# Fitting a nanobody to a DNA repair methyltransferase

How can a binder cover nonpolar side chains while satisfying the polar groups around them? This site on a bacterial methylated-DNA--[protein]-cysteine S-methyltransferase mixes leucines and a proline with histidines, charged residues and exposed backbone.

Target sequence: MTAFQKLCYDTLKHHVPAGSVTTYGNLAKLMKHPKAYRAVGTAMNKNPNAPEVPCHRVVKSNGELGDYAFGSNLKQKRLQEEGVQVVNNKIVNFKDICL

Starting nanobody sequence: EVQLVESGGGVVQPGGSLRLSCAASGFTISRAFMYWYRQAAGIERELIASINRSGYAYYVDSVKGRFTISRDNSENTMYLQMNSLRAEDTGLYYCTAYRYRNPDDPEGDILEYWGQGTLVTVSS

A model of the two together, with the target as the first chain:
Amino acid sequence: MTAFQKLCYDTLKHHVPAGSVTTYGNLAKLMKHPKAYRAVGTAMNKNPNAPEVPCHRVVKSNGELGDYAFGSNLKQKRLQEEGVQVVNNKIVNFKDICL
Amino acid sequence: EVQLVESGGGVVQPGGSLRLSCAASGFTISRAFMYWYRQAAGIERELIASINRSGYAYYVDSVKGRFTISRDNSENTMYLQMNSLRAEDTGLYYCTAYRYRNPDDPEGDILEYWGQGTLVTVSS
């Protein structure tokens, strides 16, 4: 696991608890590497500790769920179990729960 | 100028209670993501509680049922009510806030603010 991947996973765990979501771009900003959003995407795809490292909480900037290593149905289920409402592949109240 | 000022820390016996305050100036907390972190000596800072813009509160398991986060928008202040305190709750408690520069643009800049911390000591 690279230092970047560790920082990415730690940042996600510390700032995006259950009931909230983030985007690839926002997570990059929270990591203080705002241009690294593609590397964030790679780190989410390679996450060795889902759901403890909650990559299911990383969604697209338009509020759509996007891809998930374990399939979109499980991504939606995990978010719903945390109290995040999803309708037609989109996060409800996205602006109020996305950091 | 933006400031977060924590207060309410002190020395308390196990089983006691404290209420921490985080008074904000220079921005409105109702549109912010607010967090409480705790740092014990020799340990990295840990998230213990948060409240998002929708008012949804999160707690780590070790404080769930004992701590309550809340905010008072009229006083622009966040609180952490800490009950049934234990020795392991000893540490420096920080509040933080994240907000978008434009609260209607979640793809824009994220602004990060930290308080100075307030010390909580739980001792017998």
């Amino acid at each position: 696991m690279t230092a970047f991947q560790k920082l990415c996973y730690d940042t996600l765990k510390h700032h995006v608890p259950a009931g909230s979501v983030t985007t690839y771009g926002n997570l990059a900003k929270l990591m203080k590497h705002p241009k690294a959003y593609r590397a964030v995407g790679t780190a989410m795809n390679k996450n060795p500790n889902a759901p403890e490292v909650p990559c299911h909480r990383v969604v697209k900037s338009n509020g759509e769920l996007g891809d998930y290593a374990f399939g979109s149905n499980l991504k939606q289920k995990r978010l719903q179990e945390e109290g995040v409402q999803v309708v037609n592949n989109k996060i409800v109240n996205f602006k109020d729960i996305c950091l | 100028e933006v400031q977060l000022v924590e207060s309410g820390g002190g020395v308390v016996q196990p089983g006691g209670s404290l209420r921490l305050s985080c008074a904000a100036s220079g921005f409105t907390i109702s549109r912010a993501f607010m967090y409480w972190y705790r740092q014990a000596a020799g340990i990295e800072r840990e998230l213990i509680a948060s409240i998002n813009r929708s008012g949804y509160a999160y707690y780590v398991d070790s404080v769930k049922g004992r701590f309550t986060i809340s905010r008072d928008n009229s006083e622009n202040t966040m609180y952490l009510q800490m009950n049934s305190l234990r020795a392991e709750d000893t540490g420096l408690y920080y509040c933080t806030a994240y907000r978008y520069r434009n609260p209607d643009d979640p793809e824009g800049d994220i602004l990060e603010y930290w308080g100075q911390g307030t010390l909580v000591t739980v001792s017998s």

All structures here are predicted, and all binding effects are computed from them rather than measured. Numbering runs sequentially along each chain, without an antibody scheme.

Initially, the binder's CDR1 loop lies against target H15 and D96 to L99, CDR2 meets P17 to S20 and D96, and CDR3 covers the region around N26, L30, K95 and L99. Each step is compared with the reference, the best design so far, beginning with this nanobody.

## Step 1: Y98->L

Q: For binding to the target, is Y98->L an upgrade or a downgrade?

A: A large predicted downgrade. In CDR3, Y98 hydrogen-bonds to target H15 and rests against H15, L30 and L99. The variant has no reliable modelled placement. Leucine lacks both ring and hydroxyl, a loss that may matter in this particular sequence context.

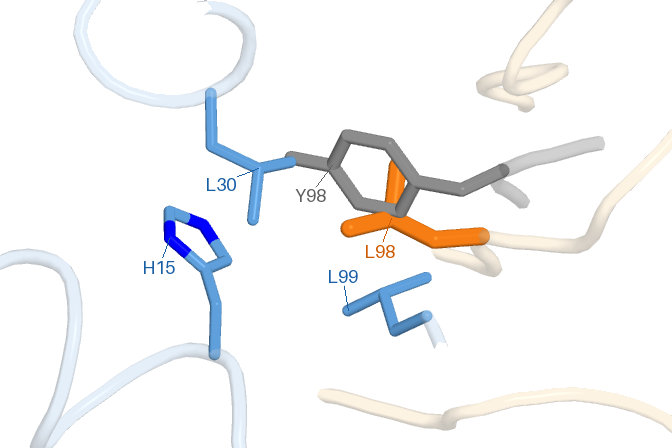
Binder Y98->L, with the old side chain gray, the new one orange, and target H15, L30 and L99 blue. These views use one predicted model apiece and draw its polar contacts as dashes; some don't hold up in repeat predictions, and the text doesn't count them.

## Step 2: N52->A and R53->I

Q: Do N52->A and R53->I make this a weaker binder?

A: Yes, far weaker in the prediction. In CDR2, N52 hydrogen-bonds to target S20 and the G19 backbone, while R53 holds target D96 through backbone pairing and a salt bridge. The variant cannot be placed confidently. Removing polar side chains is a plausible cause, but neither change is tested alone.

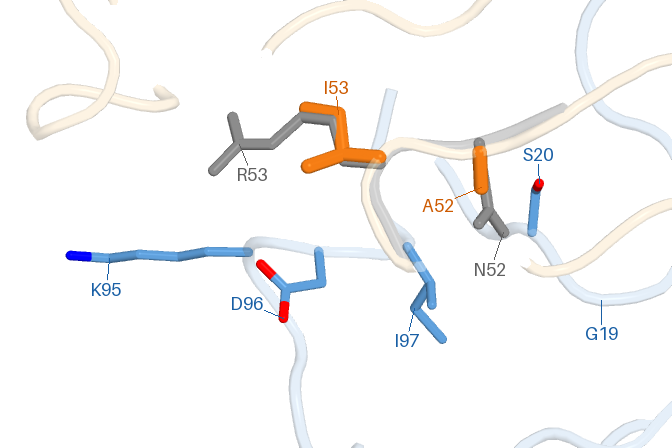
Binder N52->A and R53->I beside target G19, S20 and D96.

## Step 3: Y35->N, Y98->I and G108->E

Q: Do Y35->N, Y98->I and G108->E hurt or help binding?

A: They hurt predicted binding badly. Binder Y35 and Y98 both touch target H15 and L99, and the G108 backbone bonds to target K29. No dependable complex emerges. Smaller side chains may leave H15 poorly covered, and replacing glycine may restrict CDR3.

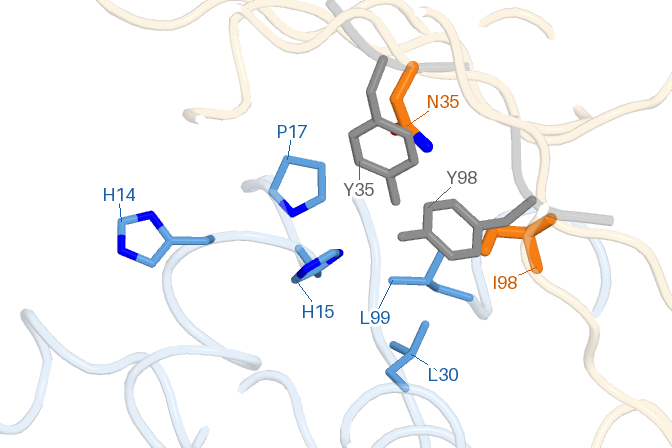
Binder Y35->N and Y98->I around target H15, L30 and L99.

## Step 4: F33->M

Q: Is the F33->M variant an upgrade or a downgrade?

A: A downgrade, as modelled. In CDR1, F33 spans target D96, I97, C98 and L99, whereas methionine keeps only L99. Binder R53 gains a bond to the target C98 backbone but loses its salt bridge, and binder S54 lets go of target D96. A flexible chain probably covers this stretch less well than a flat ring.

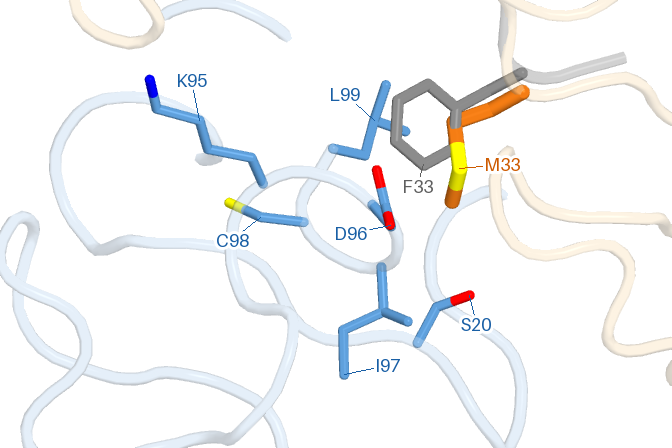
Binder F33->M near target S20 and K95 to L99.

## Step 5: F33->S

Q: Might F33->S weaken binding to the target?

A: Yes, the computed weakening is large. Serine replaces the binder ring lying along target D96 to L99, and the model finds no convincing arrangement. So small and polar a side chain presumably leaves that surface uncovered.

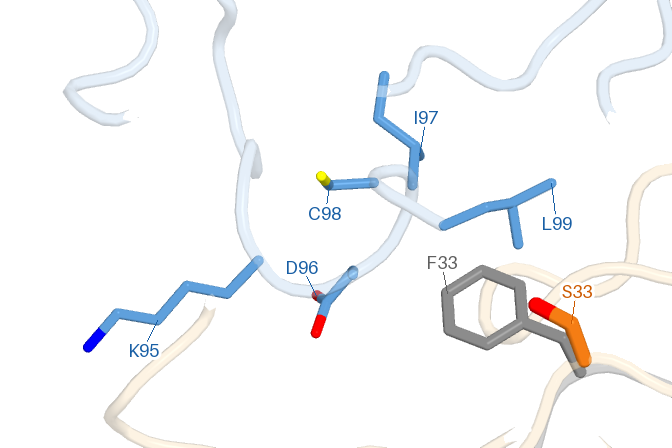
Binder F33->S beside target K95 to L99.

## Step 6: F33->L and Y100->H

Q: Does pairing F33->L with Y100->H hurt or help?

A: It hurts greatly in the prediction. Binder F33 and Y100 both touch target L99, and Y100 also hydrogen-bonds to target N26 and the C98 backbone. The new contacts are uncertain. Leucine stays nonpolar but may be too small, although its effect cannot be separated from the histidine's.

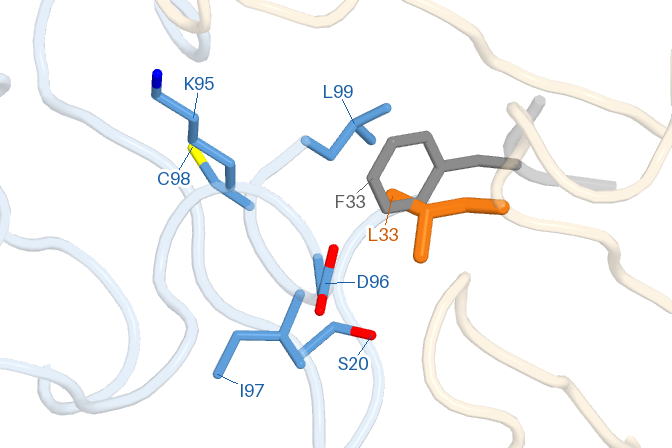
Binder F33->L with target S20 and K95 to L99.

## Step 7: F33->L, R53->N and I110->T

Q: Are F33->L, R53->N and I110->T together an upgrade or a downgrade?

A: A steep predicted downgrade. Binder F33 and R53 meet around target D96, while I110 in CDR3 lies against target N26, K29, L30 and L99. The changes remove nonpolar surface and a positive charge, but without a trustworthy complex the cause stays open.

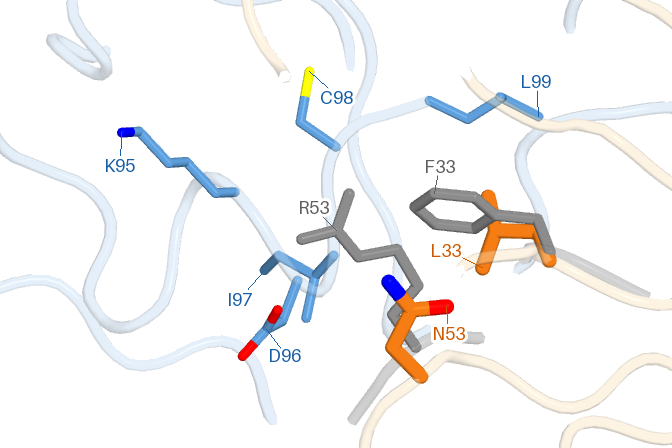
Binder F33->L and R53->N, overlaid on the reference pose, near target K95 to L99.

## Step 8: Y35->D, S50->N and Y98->L

Q: Would Y35->D, S50->N and Y98->L give a weaker binder?

A: Yes, a much weaker one is expected. The binder tyrosines hydrogen-bond to target H15, while S50 in CDR2 only grazes target P17. The variant's position is unresolved. Burying aspartate where a ring sat could be costly, though any of the changes may contribute.

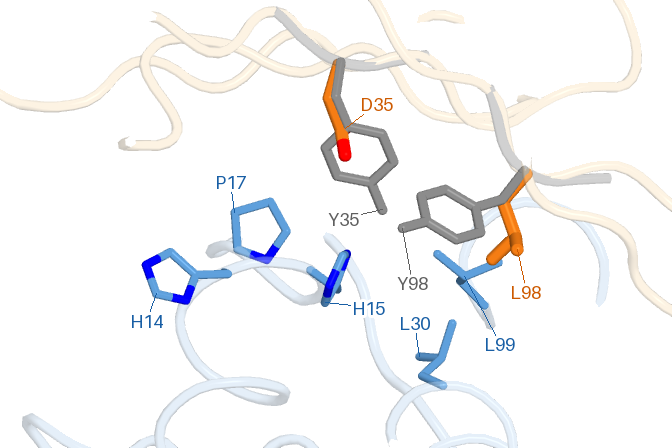
Binder Y35->D and Y98->L, superimposed on the reference pose, near target H15, P17 and L99.

## Step 9: S50->W, P106->D and E107->W

Q: Do S50->W, P106->D and E107->W hurt or help?

A: They hurt modelled binding severely. In CDR3, P106 leans on target K95 and E107 hydrogen-bonds to target S61; binder S50 sits near target P17. No clear binding mode results. The tryptophans may crowd the interface, and aspartate may substitute poorly for proline's nonpolar ring.

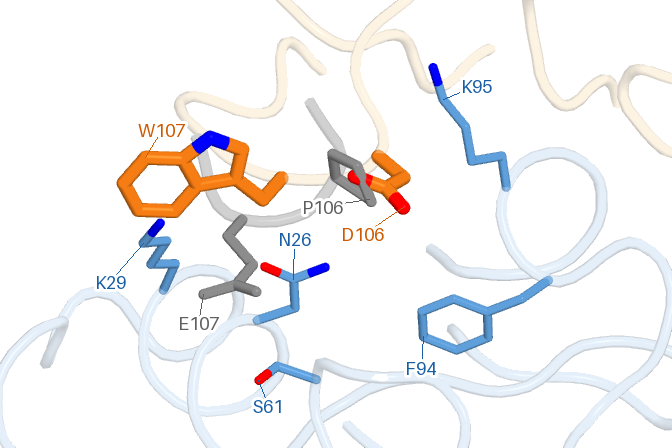
Binder P106->D and E107->W among target N26, K29, S61 and K95.

## Step 10: P106->F

Q: For binding to the target, is P106->F an upgrade or a downgrade?

A: A predicted upgrade, and the new reference. Like proline, binder F106 contacts target K95 and bonds through its backbone to target N26. Binder F33 loses touch with target D96. The contacts do not explain the gain; more nonpolar surface or a freer backbone might.

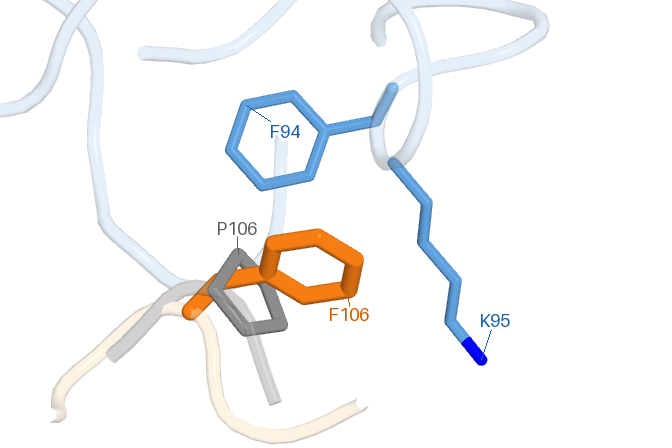
Binder P106->F beside target F94 and K95.

## Step 11: Y98->H, Y100->S and G108->Q

Q: Do Y98->H, Y100->S and G108->Q weaken the binder?

A: Yes, greatly, by computation. The CDR3 tyrosines flank target L99, and the binder G108 backbone bonds to target K29. The variant settles into no credible position. Smaller, more polar residues at both 98 and 100 may cover L99 too thinly.

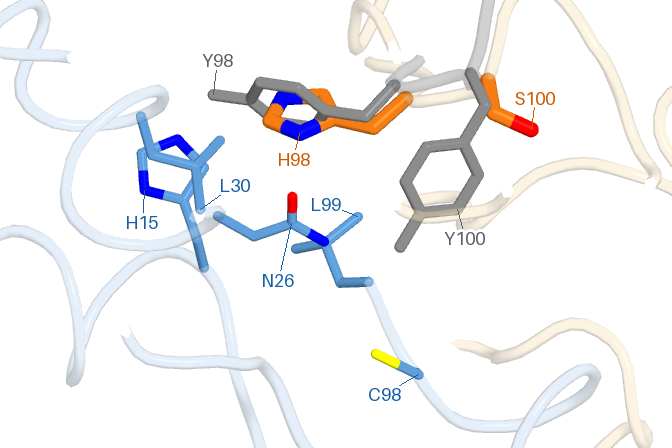
Binder Y98->H and Y100->S around target H15, N26 and L99.

## Step 12: Y98->L and Y100->F

Q: Does combining Y98->L with Y100->F hurt or help?

A: It helps predicted binding, and both changes join the reference. Binder L98 still touches target H15 and L99, and F100 stays on L99, although the tyrosines' hydrogen bonds disappear, as do some elsewhere. Binder F106 now reaches target F94.

Nonpolar coverage apparently suffices here. Y98->L alone fares very poorly in step 1, so its effect seems to depend on binder F100, F106 or both.

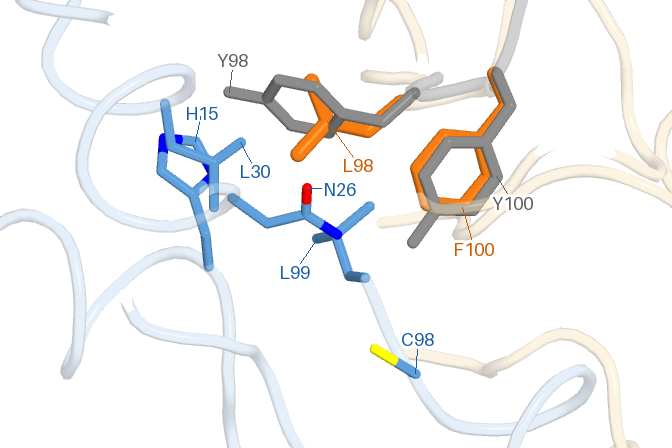
Binder Y98->L and Y100->F around target H15, N26 and L99.

## Step 13: F33->M, S50->F and Y56->L

Q: Is the variant with F33->M, S50->F and Y56->L an upgrade or a downgrade?

A: A large computed downgrade. Binder M33 merely brushes the stretch that F33 covers. In CDR2, L56 gives up the tyrosine's contacts with target A18, G19 and the E82 backbone. Binder F50 now presses against target P17 and S20, while binder N52 loses its bonds to G19 and S20. The added ring may displace that asparagine.

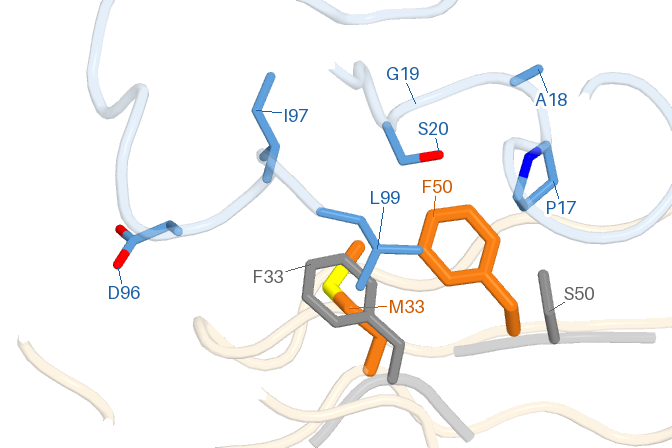
Binder F33->M and S50->F near target P17, S20, I97 and L99.

## Step 14: Y35->S, R53->Y and E107->L

Q: Might Y35->S, R53->Y and E107->L make binding weaker?

A: Yes, far weaker as predicted. In the reference, binder Y35 covers target H15 and P17, R53 meets target K95 and D96, and the E107 backbone bonds to target K29. The variant's contacts cannot be read reliably. Losing the Y35 ring is one possible cause.

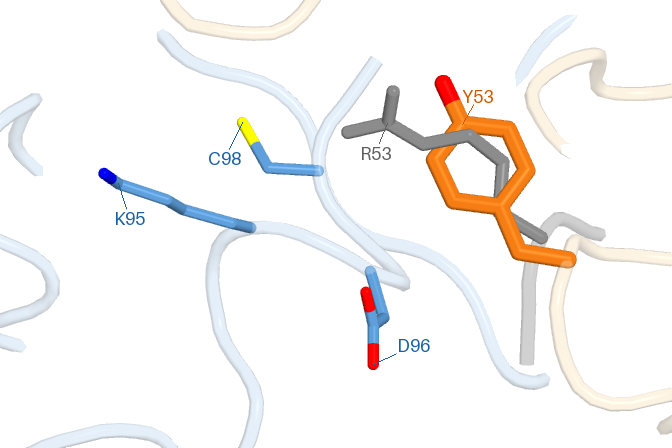
Binder R53->Y, overlaid on the reference pose, beside target K95, D96 and C98.

## Step 15: Y58->E and F100->K

Q: Do Y58->E and F100->K hurt or help?

A: They hurt substantially in the model. In CDR2, E58 keeps the tyrosine's contacts with target P17 and A18, adding a bond to the A18 backbone and a salt bridge to target R57. However, binder K100 abandons target L99, and framework Y37 and L47 lose their holds on target H14 and P17. The new polar contacts apparently cannot repay these losses.

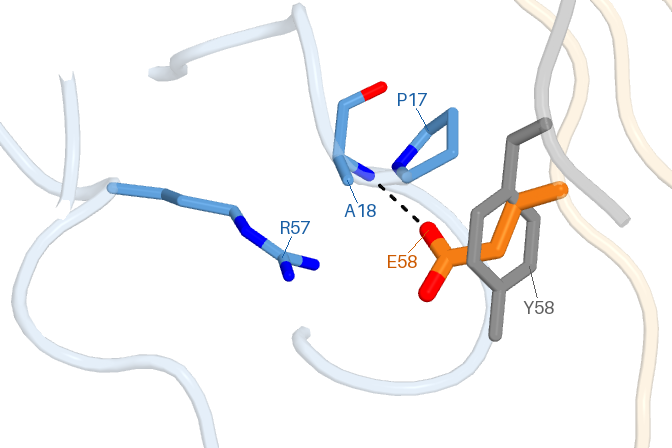
Binder Y58->E with target P17, A18 and R57.

## Step 16: R31->N, A57->L and F106->V

Q: Do R31->N, A57->L and F106->V amount to an upgrade or a downgrade?

A: An upgrade in predicted binding, and all three enter the reference. Binder positions 31 (CDR1) and 57 (CDR2) have no lasting target contact before or after. Binder V106 keeps the contacts with target N26, F94 and K95.

Nearby, binder D104 gains a salt bridge to target K95, E107 bonds to target T23, and F100 reaches target N26, while backbone bonds to target K29 disappear. Valine may let CDR3 resettle, but no single change can be credited.

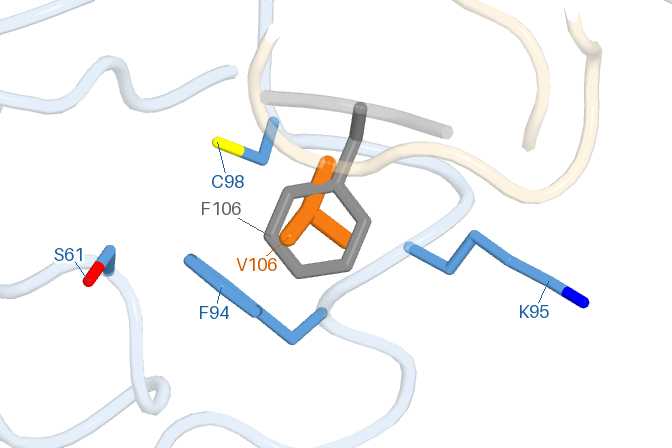
Binder F106->V among target S61, F94, K95 and C98.

## Step 17: L98->Y and F100->H

Q: Would L98->Y and F100->H make this a weaker binder?

A: Not weaker, just about equivalent in the prediction, so the reference stays. Binder Y98 regains its hydrogen bond to target H15 and its contact with L30. Binder H100 stays on target L99 and trades contact with N26 for a bond to the C98 backbone. The added bonds may only offset the cost of taking polar groups out of water.

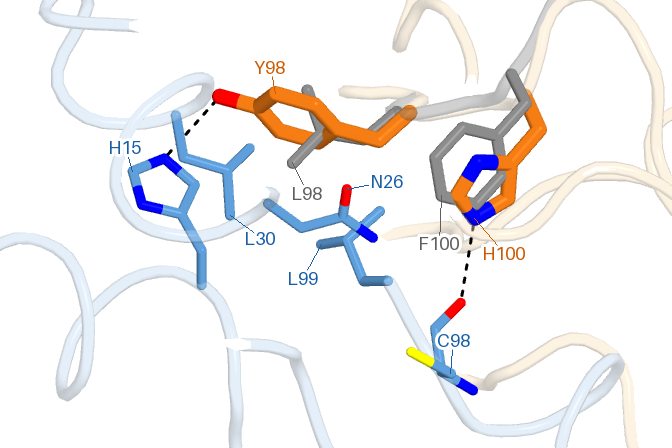
Binder L98->Y and F100->H around target H15, C98 and L99.

## The resulting design

The best design comes from step 16 and is predicted to bind far better than the start, with a confidently modelled interface. It carries R31->N, A57->L, Y98->L, Y100->F and P106->V.

Final sequence: EVQLVESGGGVVQPGGSLRLSCAASGFTISNAFMYWYRQAAGIERELIASINRSGYLYYVDSVKGRFTISRDNSENTMYLQMNSLRAEDTGLYYCTALRFRNPDDVEGDILEYWGQGTLVTVSS

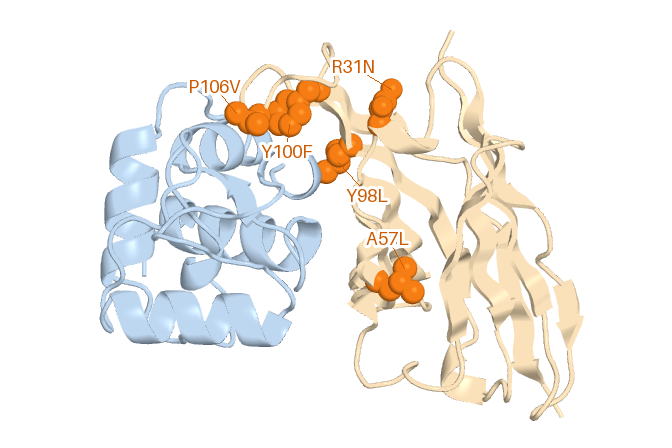
The final complex, with the target pale blue, the binder pale orange and side chains that differ from the start as orange spheres.

## What this target wants from a binder

The predictions favor nonpolar coverage around target H15 and L99. Phenylalanine at binder 33 has the clearest support, since methionine and serine each do worse alone. Binder 98 and 100 are best chosen together: leucine with phenylalanine does about as well as tyrosine with histidine, and both pairs flank L99. At binder 106, beside target F94 and K95, phenylalanine improves on proline, and valine also fits.

The favored designs retain binder Y35 and Y37 by target H14 and H15, N52 by target G19 and S20, R53 by target D96, Y56 and Y58 along target P17 to G19, and I110 on target L30. In the final model, acidic binder D104 and E112 pair with target K95 and K32. None of these positions is tested alone, so their individual importance is less certain.

The predictions disfavor shrinking binder 33, as well as combinations that strip the ring from 35, put a bulky ring at 50, make 52 and 53 nonpolar, or place serine or lysine at 100. They favor keeping target L99 covered over adding polar contacts at its expense.